The target was the Holliday junction resolvase RuvC from Bacteroidota.

Target sequence: MDKNLIIGIDPGVKTGIAVYSKKEKKLLELHTVRIHRAFEIVTDMGAHIEMVRIEDARQRKWLGSGDAEAKKQGAGSVKRDCKIWEDFLQDKAIPFQMTSPGKVKTKISTGYFKALTGWQGVTSNHARDAAMLVWGF

Starting minibinder sequence: MAELFRQLIDLQRRFLEELERRRRERARRGRRRDDDDDDDDEYDSEVTREFERVLRRIRREIERSGSEEDREFFFYIIRRFFYGDDDQ

The predicted pose of the binder on its target:
């Protein structure tokens, strides 16, 4: 079985998904979708997935981000989604890592991201955050 | 390639210092714009443009050379900037 893909997940109502190829050393796909569609995308790639990396909002500490950022993440909904992802991947026996949220998350612009990765397609904040979980593997 | 990495590290430091200076300036001016969430977070400056230029050059040089060592170091510098030294 040829496992080649590292998948990045940014949980939330709008879920960011990044598909990274270790063999090609590049991002293949970026998606911003509702969570049920995200599960379908991951399921469809299943046998080719080496690992899923998920941003775990449950590990967030106050880092001096704006109050709007704290409200947007919602008290429990994103944290619940992280648990759902964990259960889903365990049930599918897909290897995964839960990762701490980034320190400079709100500062990555589209221009910075495209310069860094070479990505030329459409992005969203969620898709870019997912990509940063896996870029460079 | 070492010079480009040095430029990137310097830009990362300058960027963080500029963010901290802007944060202190907003705090000193008072709480007039507590609901100002979009305009203050937009950051289109000379530092950002230099960031993009240096990032593109590093990426292109790594693609040209195929150097895995340079790619790993580039990844390390970027991960450290966004996530700190200790986690994945």
């Amino acid at each position: 079985m040829d496992k080649n893909l590292i998948i990045g997940i940014d949980p939330g109502v709008k879920t960011g998904i990044a598909v990274y190829s270790k063999k090609e050393k590049k991002l293949l796909e970026l998606h911003t979708v509702r969570i049920h569609r995200a599960f379908e995308i991951v399921t469809d790639m299943g046998a080719h997935i080496e690992m899923v990396r998920i941003e775990d909002a449950r590990q967030r500490k106050w880092l001096g981000s704006g109050d709007a950022e704290a409200k947007k993440q919602g008290a429990g909904s994103v944290k619940r989604d992280c648990k759902i992802w964990e259960d889903f991947l365990q049930d599918k026996a897909i290897p995964f890592q839960m990762t701490s949220p980034g320190k400079v998350k709100t500062k990555i612009s589209t221009g910075y991201f495209k310069a860094l990765t070479g990505w030329q397609g459409v992005t969203s904040n969620h898709a870019r955050d997912a990509a940063m979980l896996v870029w460079g593997f | 390639m070492a010079e480009l990495f040095r430029q990137l590290i310097d830009l990362q430091r300058r960027f963080l210092e500029e963010l901290e200076r802007r944060r202190r300036e907003r705090a000193r001016r008072g709480r007039r714009r507590d609901d100002d969430d979009d305009d203050d977070d937009e950051y289109d400056s000379e530092v950002t443009r230099e960031f993009e230029r240096v990032l593109r050059r590093i990426r292109r040089e790594i693609e040209r050379s195929g150097s895995e060592e340079d790619r790993e170091f580039f990844f390390y510098i970027i991960r450290r900037f966004f996530y700190g030294d200790d986690d994945q």

Nothing here was measured; every structure and every effect on binding is a computed prediction.

## Design 1: L19D

The first variant assessed was L19D, and its predicted binding was on par with that of the template (the best design so far, here the starting sequence). Neither Leu19, in the binder's first helix, nor the aspartate replacing it kept any lasting contact with the target, which may explain why so large a chemical change mattered so little. The swap was not kept.

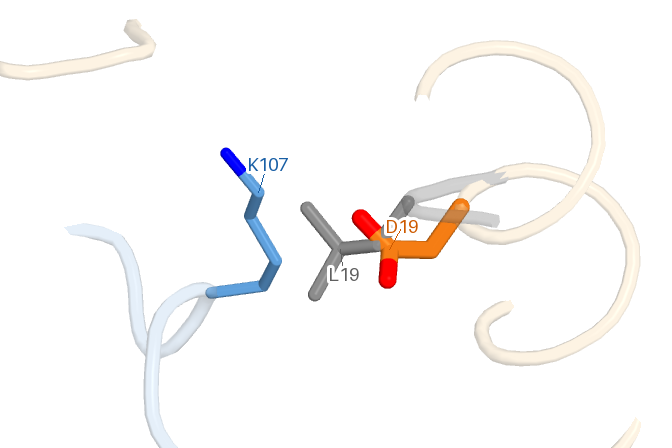
L19D with target Lys107, the old binder laid onto the new pose; the old side chain is gray, the new one orange and the target's residues blue. Each close-up shows one of several predicted models, with close polar atoms joined by dashes; the text follows the consensus of the predictions, so the two can differ.

## Design 2: R59L

R59L against the template gave the advantage in predicted binding to the template. Arg59, in the binder's second helix, had hydrogen-bonded to the backbone of target Ala115 and rested against target Thr117 and Gly118. The leucine variant could not be placed reliably on the target. A leucine side chain is shorter and cannot donate a hydrogen bond, so the swap probably removed a polar anchor. Arginine stayed.

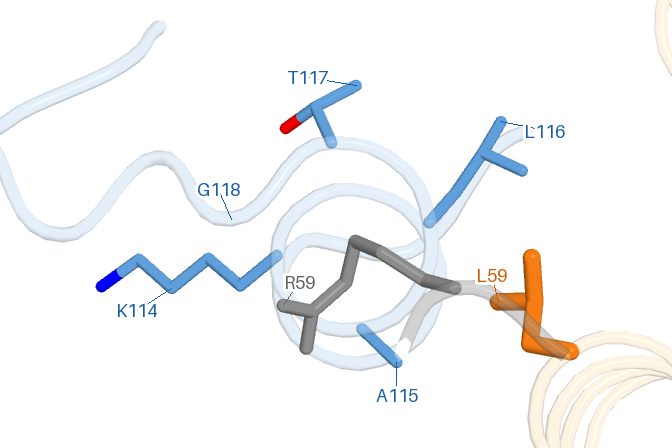
R59L with target Lys114, Ala115, Leu116, Thr117 and Gly118.

## Design 3: E52Q

In terms of predicted binding, E52Q made the binder superior to the template. Glu52, in the binder's second helix, had lain against target Gly111 and Ala115; glutamine kept those contacts and also reached target Tyr112. None of these residues offers a positive charge, so a neutral amide plausibly suited the patch better than a carboxylate. Elsewhere, binder Asp38 gained a hydrogen bond to the backbone of target Asn125. This design became the template.

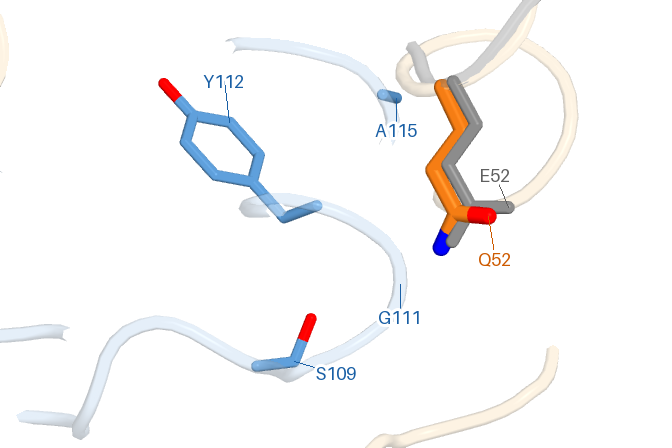
E52Q with target Ser109, Gly111, Tyr112 and Ala115.

## Design 4: F82Y

With F82Y made, the binder was expected to bind better. Phe82, in the binder's third helix, had nestled among target Val104, Ile108, Tyr112 and Met132. Tyrosine kept most of these neighbours, trading Tyr112 for Lys105, and formed a hydrogen bond to target Asp129. Its backbone also paired with that of target Lys103 and Val104, while binder Ile78 gained contact with target Trp135. The site appeared to welcome a hydroxyl at the edge of its hydrophobic surface, and the swap was carried forward.

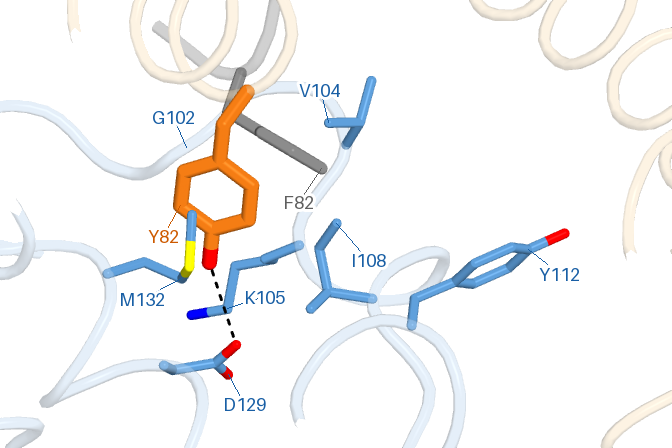
F82Y with target Gly102, Val104, Lys105, Ile108, Tyr112, Asp129 and Met132.

## Design 5: R79E

For R79E, the prediction was reduced binding. Arg79, in the binder's third helix, sat near the like charge of target Arg53, so a reversal might have seemed helpful. Yet it also hydrogen-bonded to the backbone of target Met132, and the shorter glutamate found no stable partner. Binder Gln52 and Leu55 also lost touch with target Tyr112 and Leu116, respectively. The arginine's reach and backbone bond seemingly outweighed any repulsion, and it was retained.

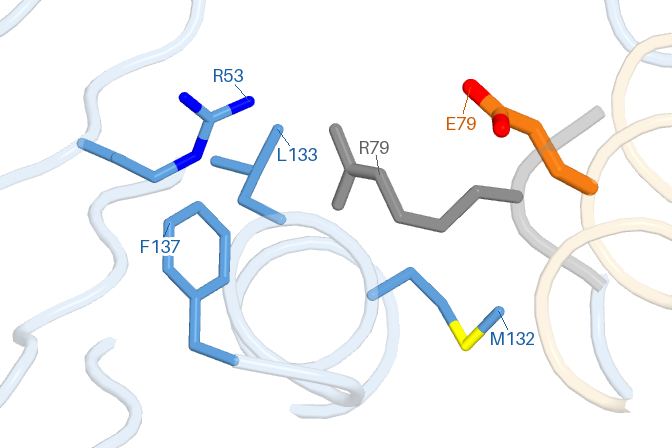
R79E with target Arg53, Met132, Leu133 and Phe137.

## Design 6: D34S, D35E, D37E and F75R

The variant carrying D34S, D35E, D37E and F75R was predicted to be a better binder than the template. In the binder's loop, positions 34 and 35 stayed clear of the target, and position 37 gave up a glancing contact with target Asn125. In the third helix, Phe75 had leaned on target Trp135, Gly136 and Phe137; arginine, whose long side chain can also lie along aromatic rings, kept Trp135 and Gly136. Binder Arg71 lost a hydrogen bond to target Tyr20. These contacts did not explain the gain, and no single swap could be credited. All four entered the template.

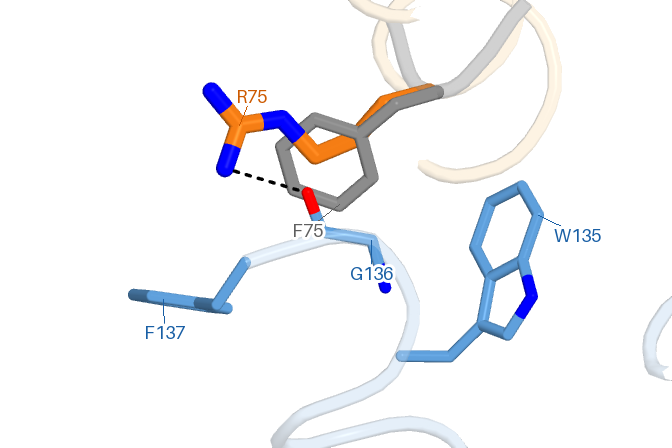
F75R with target Trp135, Gly136 and Phe137.

## Design 7: Y82F

The reversion Y82F was assessed next, and its computed binding was far weaker than the template's. Without its hydroxyl, binder residue 82 lost the hydrogen bond to target Asp129, along with the backbone pairing to target Lys103, and touched only target Ile108 and Tyr112. The binder shifted, breaking the salt bridge from its Glu68 to target Lys25, the bond from its Arg71 to the backbone of target Gly136, and the contact of its Phe74 with target Trp135. A polar group at position 82 thus seemed to help seat the whole third helix. Tyrosine stayed.

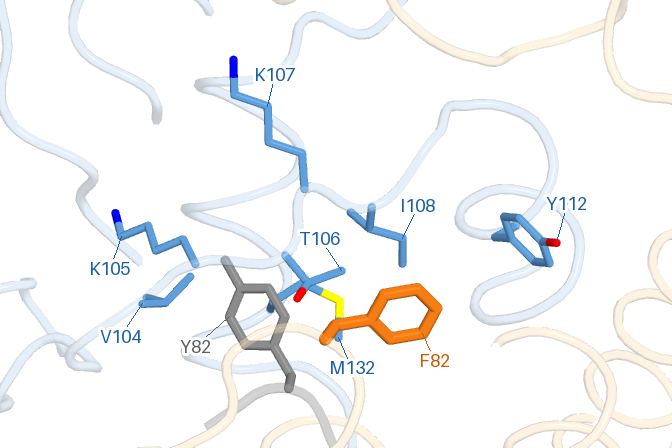
Y82F with target Val104, Lys105, Thr106, Lys107, Ile108, Tyr112 and Met132.

## Design 8: Q12H

Between Q12H and the template, the advantage in predicted binding went to the variant. Gln12, in the binder's first helix, had made no persistent contact, and histidine only grazed target Tyr112. The binder moved, however: its Asp38 met target Ser124 and hydrogen-bonded to the backbone of target Asn125, and its Asp40 bonded to the backbone of target Thr110. Other contacts lapsed, including that of binder Arg75 with target Trp135. The benefit may have come more from this repositioning than from the ring's own light touch. The swap was kept.

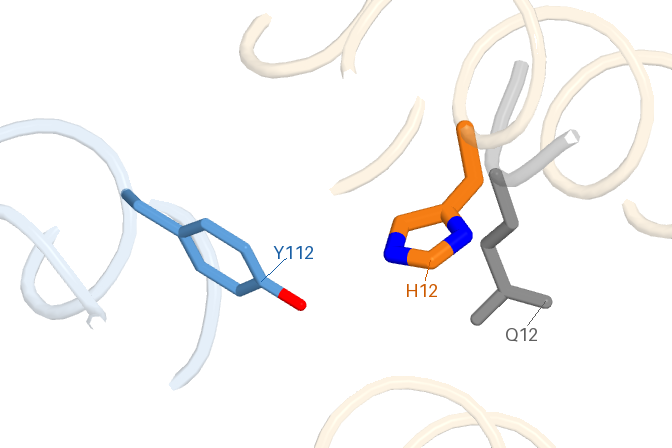
Q12H with target Tyr112.

## Design 9: E35D and F51L

Together, E35D and F51L made the binder superior to the template in modelled binding. The first swap restored the original loop aspartate, still away from the target. The second placed a smaller, aliphatic side chain in the second helix, where it touched target Tyr112 as the phenylalanine had. Binder His12 now hydrogen-bonded to that tyrosine, and binder Phe81 settled against both it and target Thr106, although binder Phe15, Asp38 and Asp40 lost contacts. Leucine may have left more room around the tyrosine, but its effect was not isolated. Both swaps were carried forward.

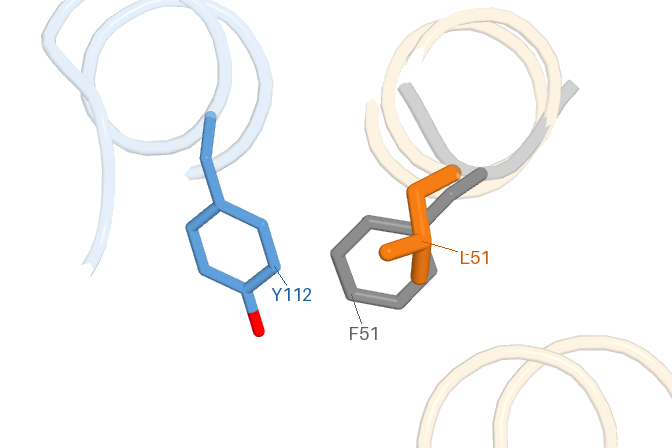
F51L with target Tyr112.

## Design 10: Y82Q

With Y82Q made, the binder was expected to bind about equally well. Binder Tyr82 had touched target Lys105, Ile108 and Met132 and hydrogen-bonded to target Asp129. Glutamine kept only Ile108 among these side-chain partners, but its backbone stayed paired with target Thr106 and now paired with Lys105 too. Binder Leu16, Ile78 and Phe81 made new contacts that may have compensated. Neither the ring nor the Asp129 bond therefore seemed indispensable in this template; what tyrosine and glutamine shared, and phenylalanine lacked, was a polar tip. The template was unchanged.

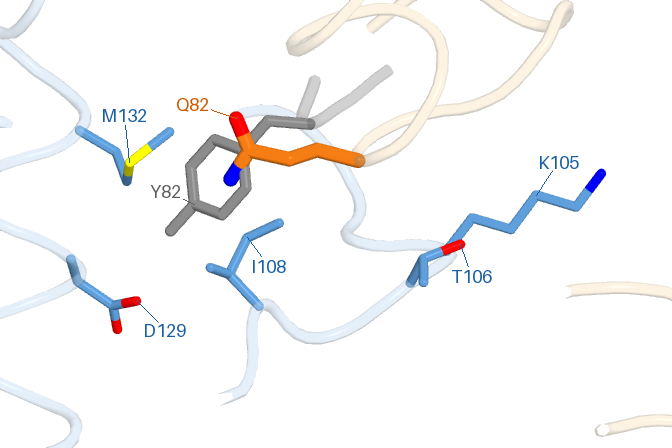
Y82Q with target Lys105, Thr106, Ile108, Asp129 and Met132.

## Design 11: L19I

For L19I, the prediction was essentially no change in binding. Isoleucine, like leucine and aspartate before it, formed no lasting contact from this position in the binder's first helix, which appeared to lie outside the working interface. Leucine was retained.

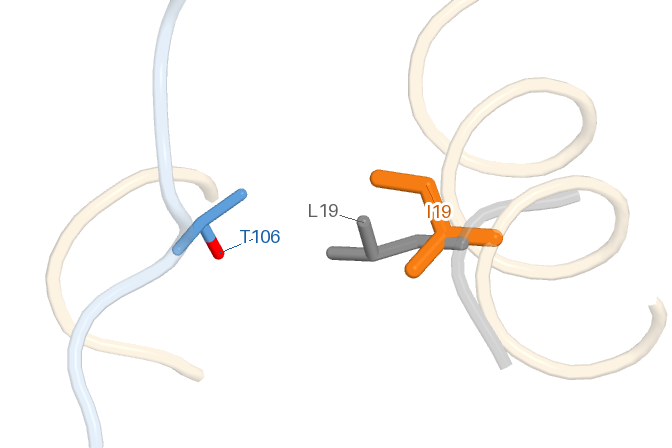
L19I with target Thr106.

## Design 12: Q52E and Y83F

The variant with Q52E and Y83F was predicted to be a far worse binder than the template. Binder Glu52 still lay on target Gly111 and Ala115, and added contact with target Tyr112 and a hydrogen bond to its backbone. In the third helix, binder Tyr83 had rested on target Lys105, whereas phenylalanine lay against target Met132, Leu133 and Val134. The binder sat differently, losing the salt bridge from its Glu68 to target Lys25 and the contact of its Arg59 with target Thr117. New local contacts apparently did not make up for the displacement. Glutamate had already fared worse than glutamine at position 52, so Y83F could not be blamed alone. Neither swap was kept.

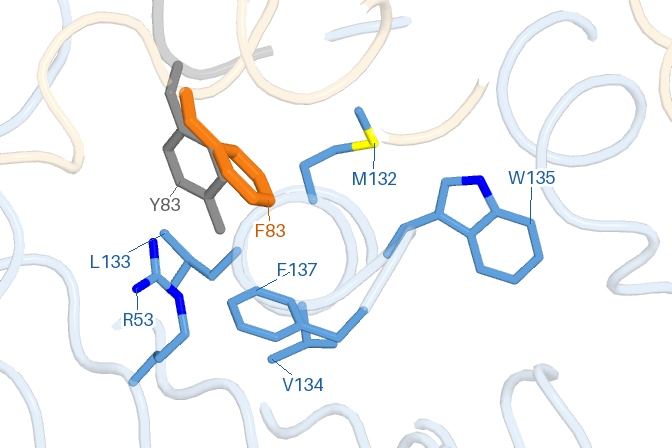
Y83F, the old binder laid onto the new pose, with target Arg53, Met132, Leu133, Val134, Trp135 and Phe137.

## Design 13: D35Q, D36Y, L55D and R75A

The variant assessed here combined D35Q, D36Y, L55D and R75A, and its predicted binding was far weaker than the template's. No dependable arrangement of the complex emerged. The binder's loop positions 35 and 36 had been free of the target, but its Leu55, in the second helix, had covered target Tyr112, Ala115 and Leu116, and its Arg75 had spanned target Trp135 to Phe137. A charge on the hydrophobic patch and the shortening of Arg75 were both plausible causes, though they could not be separated. All four swaps were discarded.

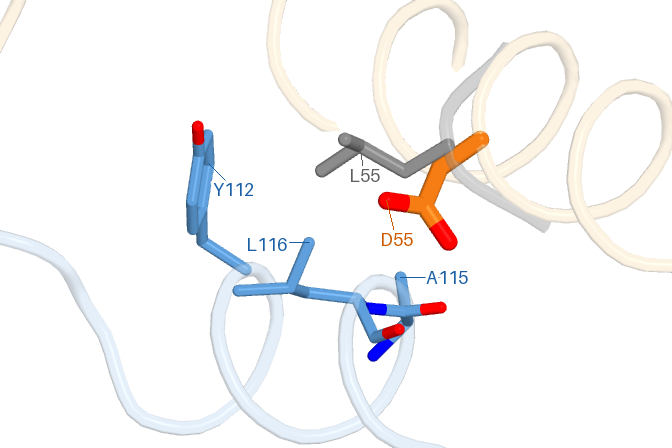
L55D, the variant laid onto the earlier design's pose, with target Tyr112, Ala115 and Leu116.

## Design 14: Q52E, R60E, F81E and Y82M

Q52E, R60E, F81E and Y82M against the template gave the template a large advantage in predicted binding. Again the variant had no trustworthy placement. Binder Arg60, in the second helix, had not engaged the target, but binder Phe81 had lain on target Thr106 and Tyr112, where a carboxylate would probably fit poorly. Methionine removed the ring and hydroxyl of binder Tyr82, and position 52 regained its less favored charge. Any of these might have contributed, and none was kept.

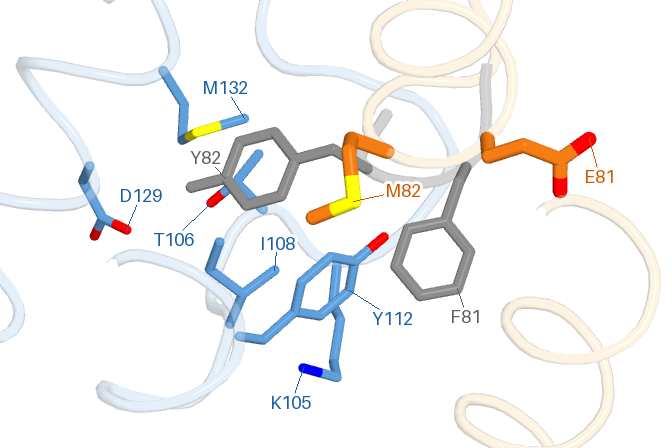
Y82M and F81E with target Lys105, Thr106, Ile108, Tyr112, Asp129 and Met132.

## Design 15: R32E

In terms of computed binding, R32E left the binder on par with the template. Neither side chain at this loop position held on to the target, which probably explains the indifference to charge. A new contact between binder Glu42 and target Ser109 brought no evident benefit, and the swap was not adopted.

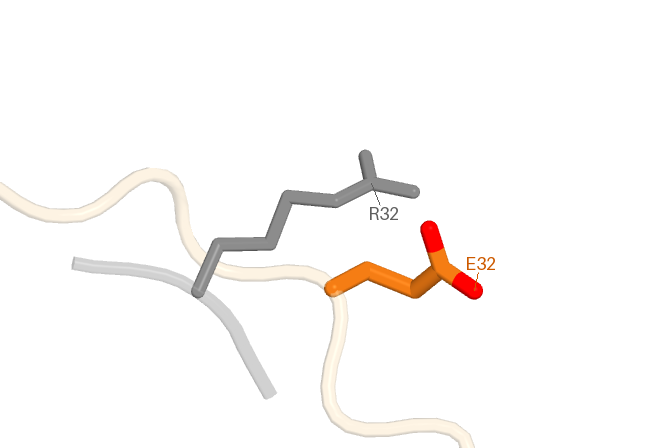
R32E, the old binder laid onto the new pose, with no target residue near enough to be drawn.

## Design 16: F15L

With F15L made, the binder was expected to bind about as well as before. Phe15, in the binder's first helix, had only brushed target Thr106 and Lys107, and leucine made no regular contact. Binder residues 81 to 83 exchanged contacts with target Lys105 and Thr106 for others with target Pro101, Gly102 and Lys103, suggesting that this target loop could be held in more than one way. The template stood.

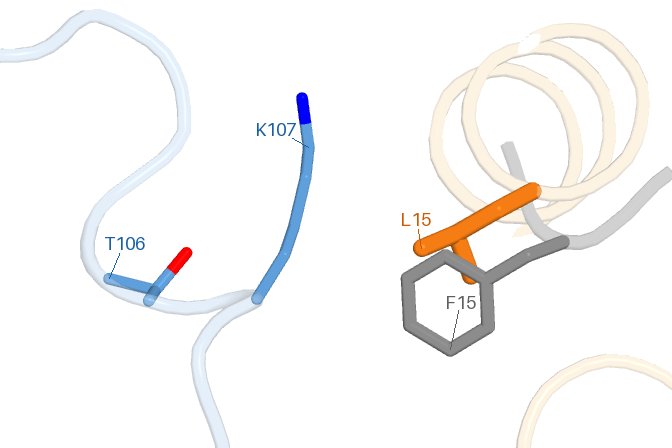
F15L with target Thr106 and Lys107.

## What the predictions favored

The best design overall was design 9, predicted to bind far better than the start and with a confidently modelled interface. It carried Q12H, D34S, D37E, F51L, E52Q, F75R and F82Y.

Final sequence: MAELFRQLIDLHRRFLEELERRRRERARRGRRRSDDEDDDDEYDSEVTRELQRVLRRIRREIERSGSEEDREFFRYIIRRFYYGDDDQ

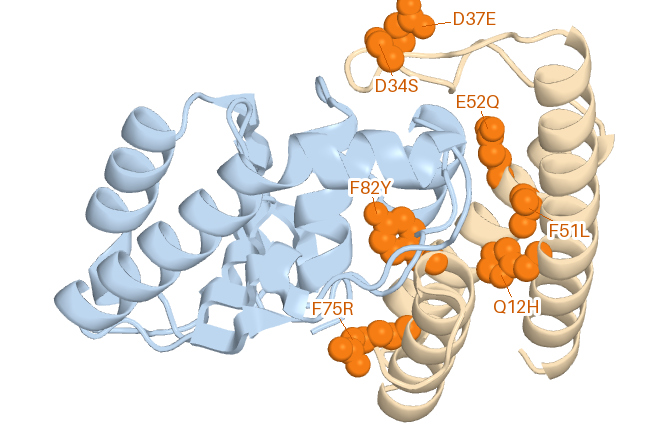
The whole final complex, with the target pale blue, the binder pale orange and the side chains that differ from the start as orange spheres.

Against the target helix bearing Tyr112, Ala115 and Leu116, the predictions favored a binder with leucines at positions 51 and 55, a neutral glutamine at 52, and an arginine at 59 able to bond to the target's backbone. Histidine at binder position 12 approached the same tyrosine from the first helix.

The binder's third helix carried most of the remaining interface. Position 82 favored a polar tip, with tyrosine and glutamine about equal, and position 79 favored arginine over glutamate despite nearby target Arg53. Binder Phe81 and Tyr83 lay along the target loop at Thr106 and Lys105, and binder Arg75 along target Trp135 to Phe137. Binder Phe74 and Ile78 covered target Leu116 and Trp135, binder Glu68 paired with target Lys25, and binder Arg71 bonded to the backbone at the target's C-terminus, although those four positions were never varied.

Binder positions 15, 19 and 32 tolerated the swaps tried but gained nothing from them. The predictions argued against replacing the backbone-binding arginines at 59 and 79, against phenylalanine at 82 and against glutamate at 52. Less certainly, since those swaps came in groups, they also argued against phenylalanine at 83, alanine at 75, and acidic side chains at the hydrophobic positions 55 and 81.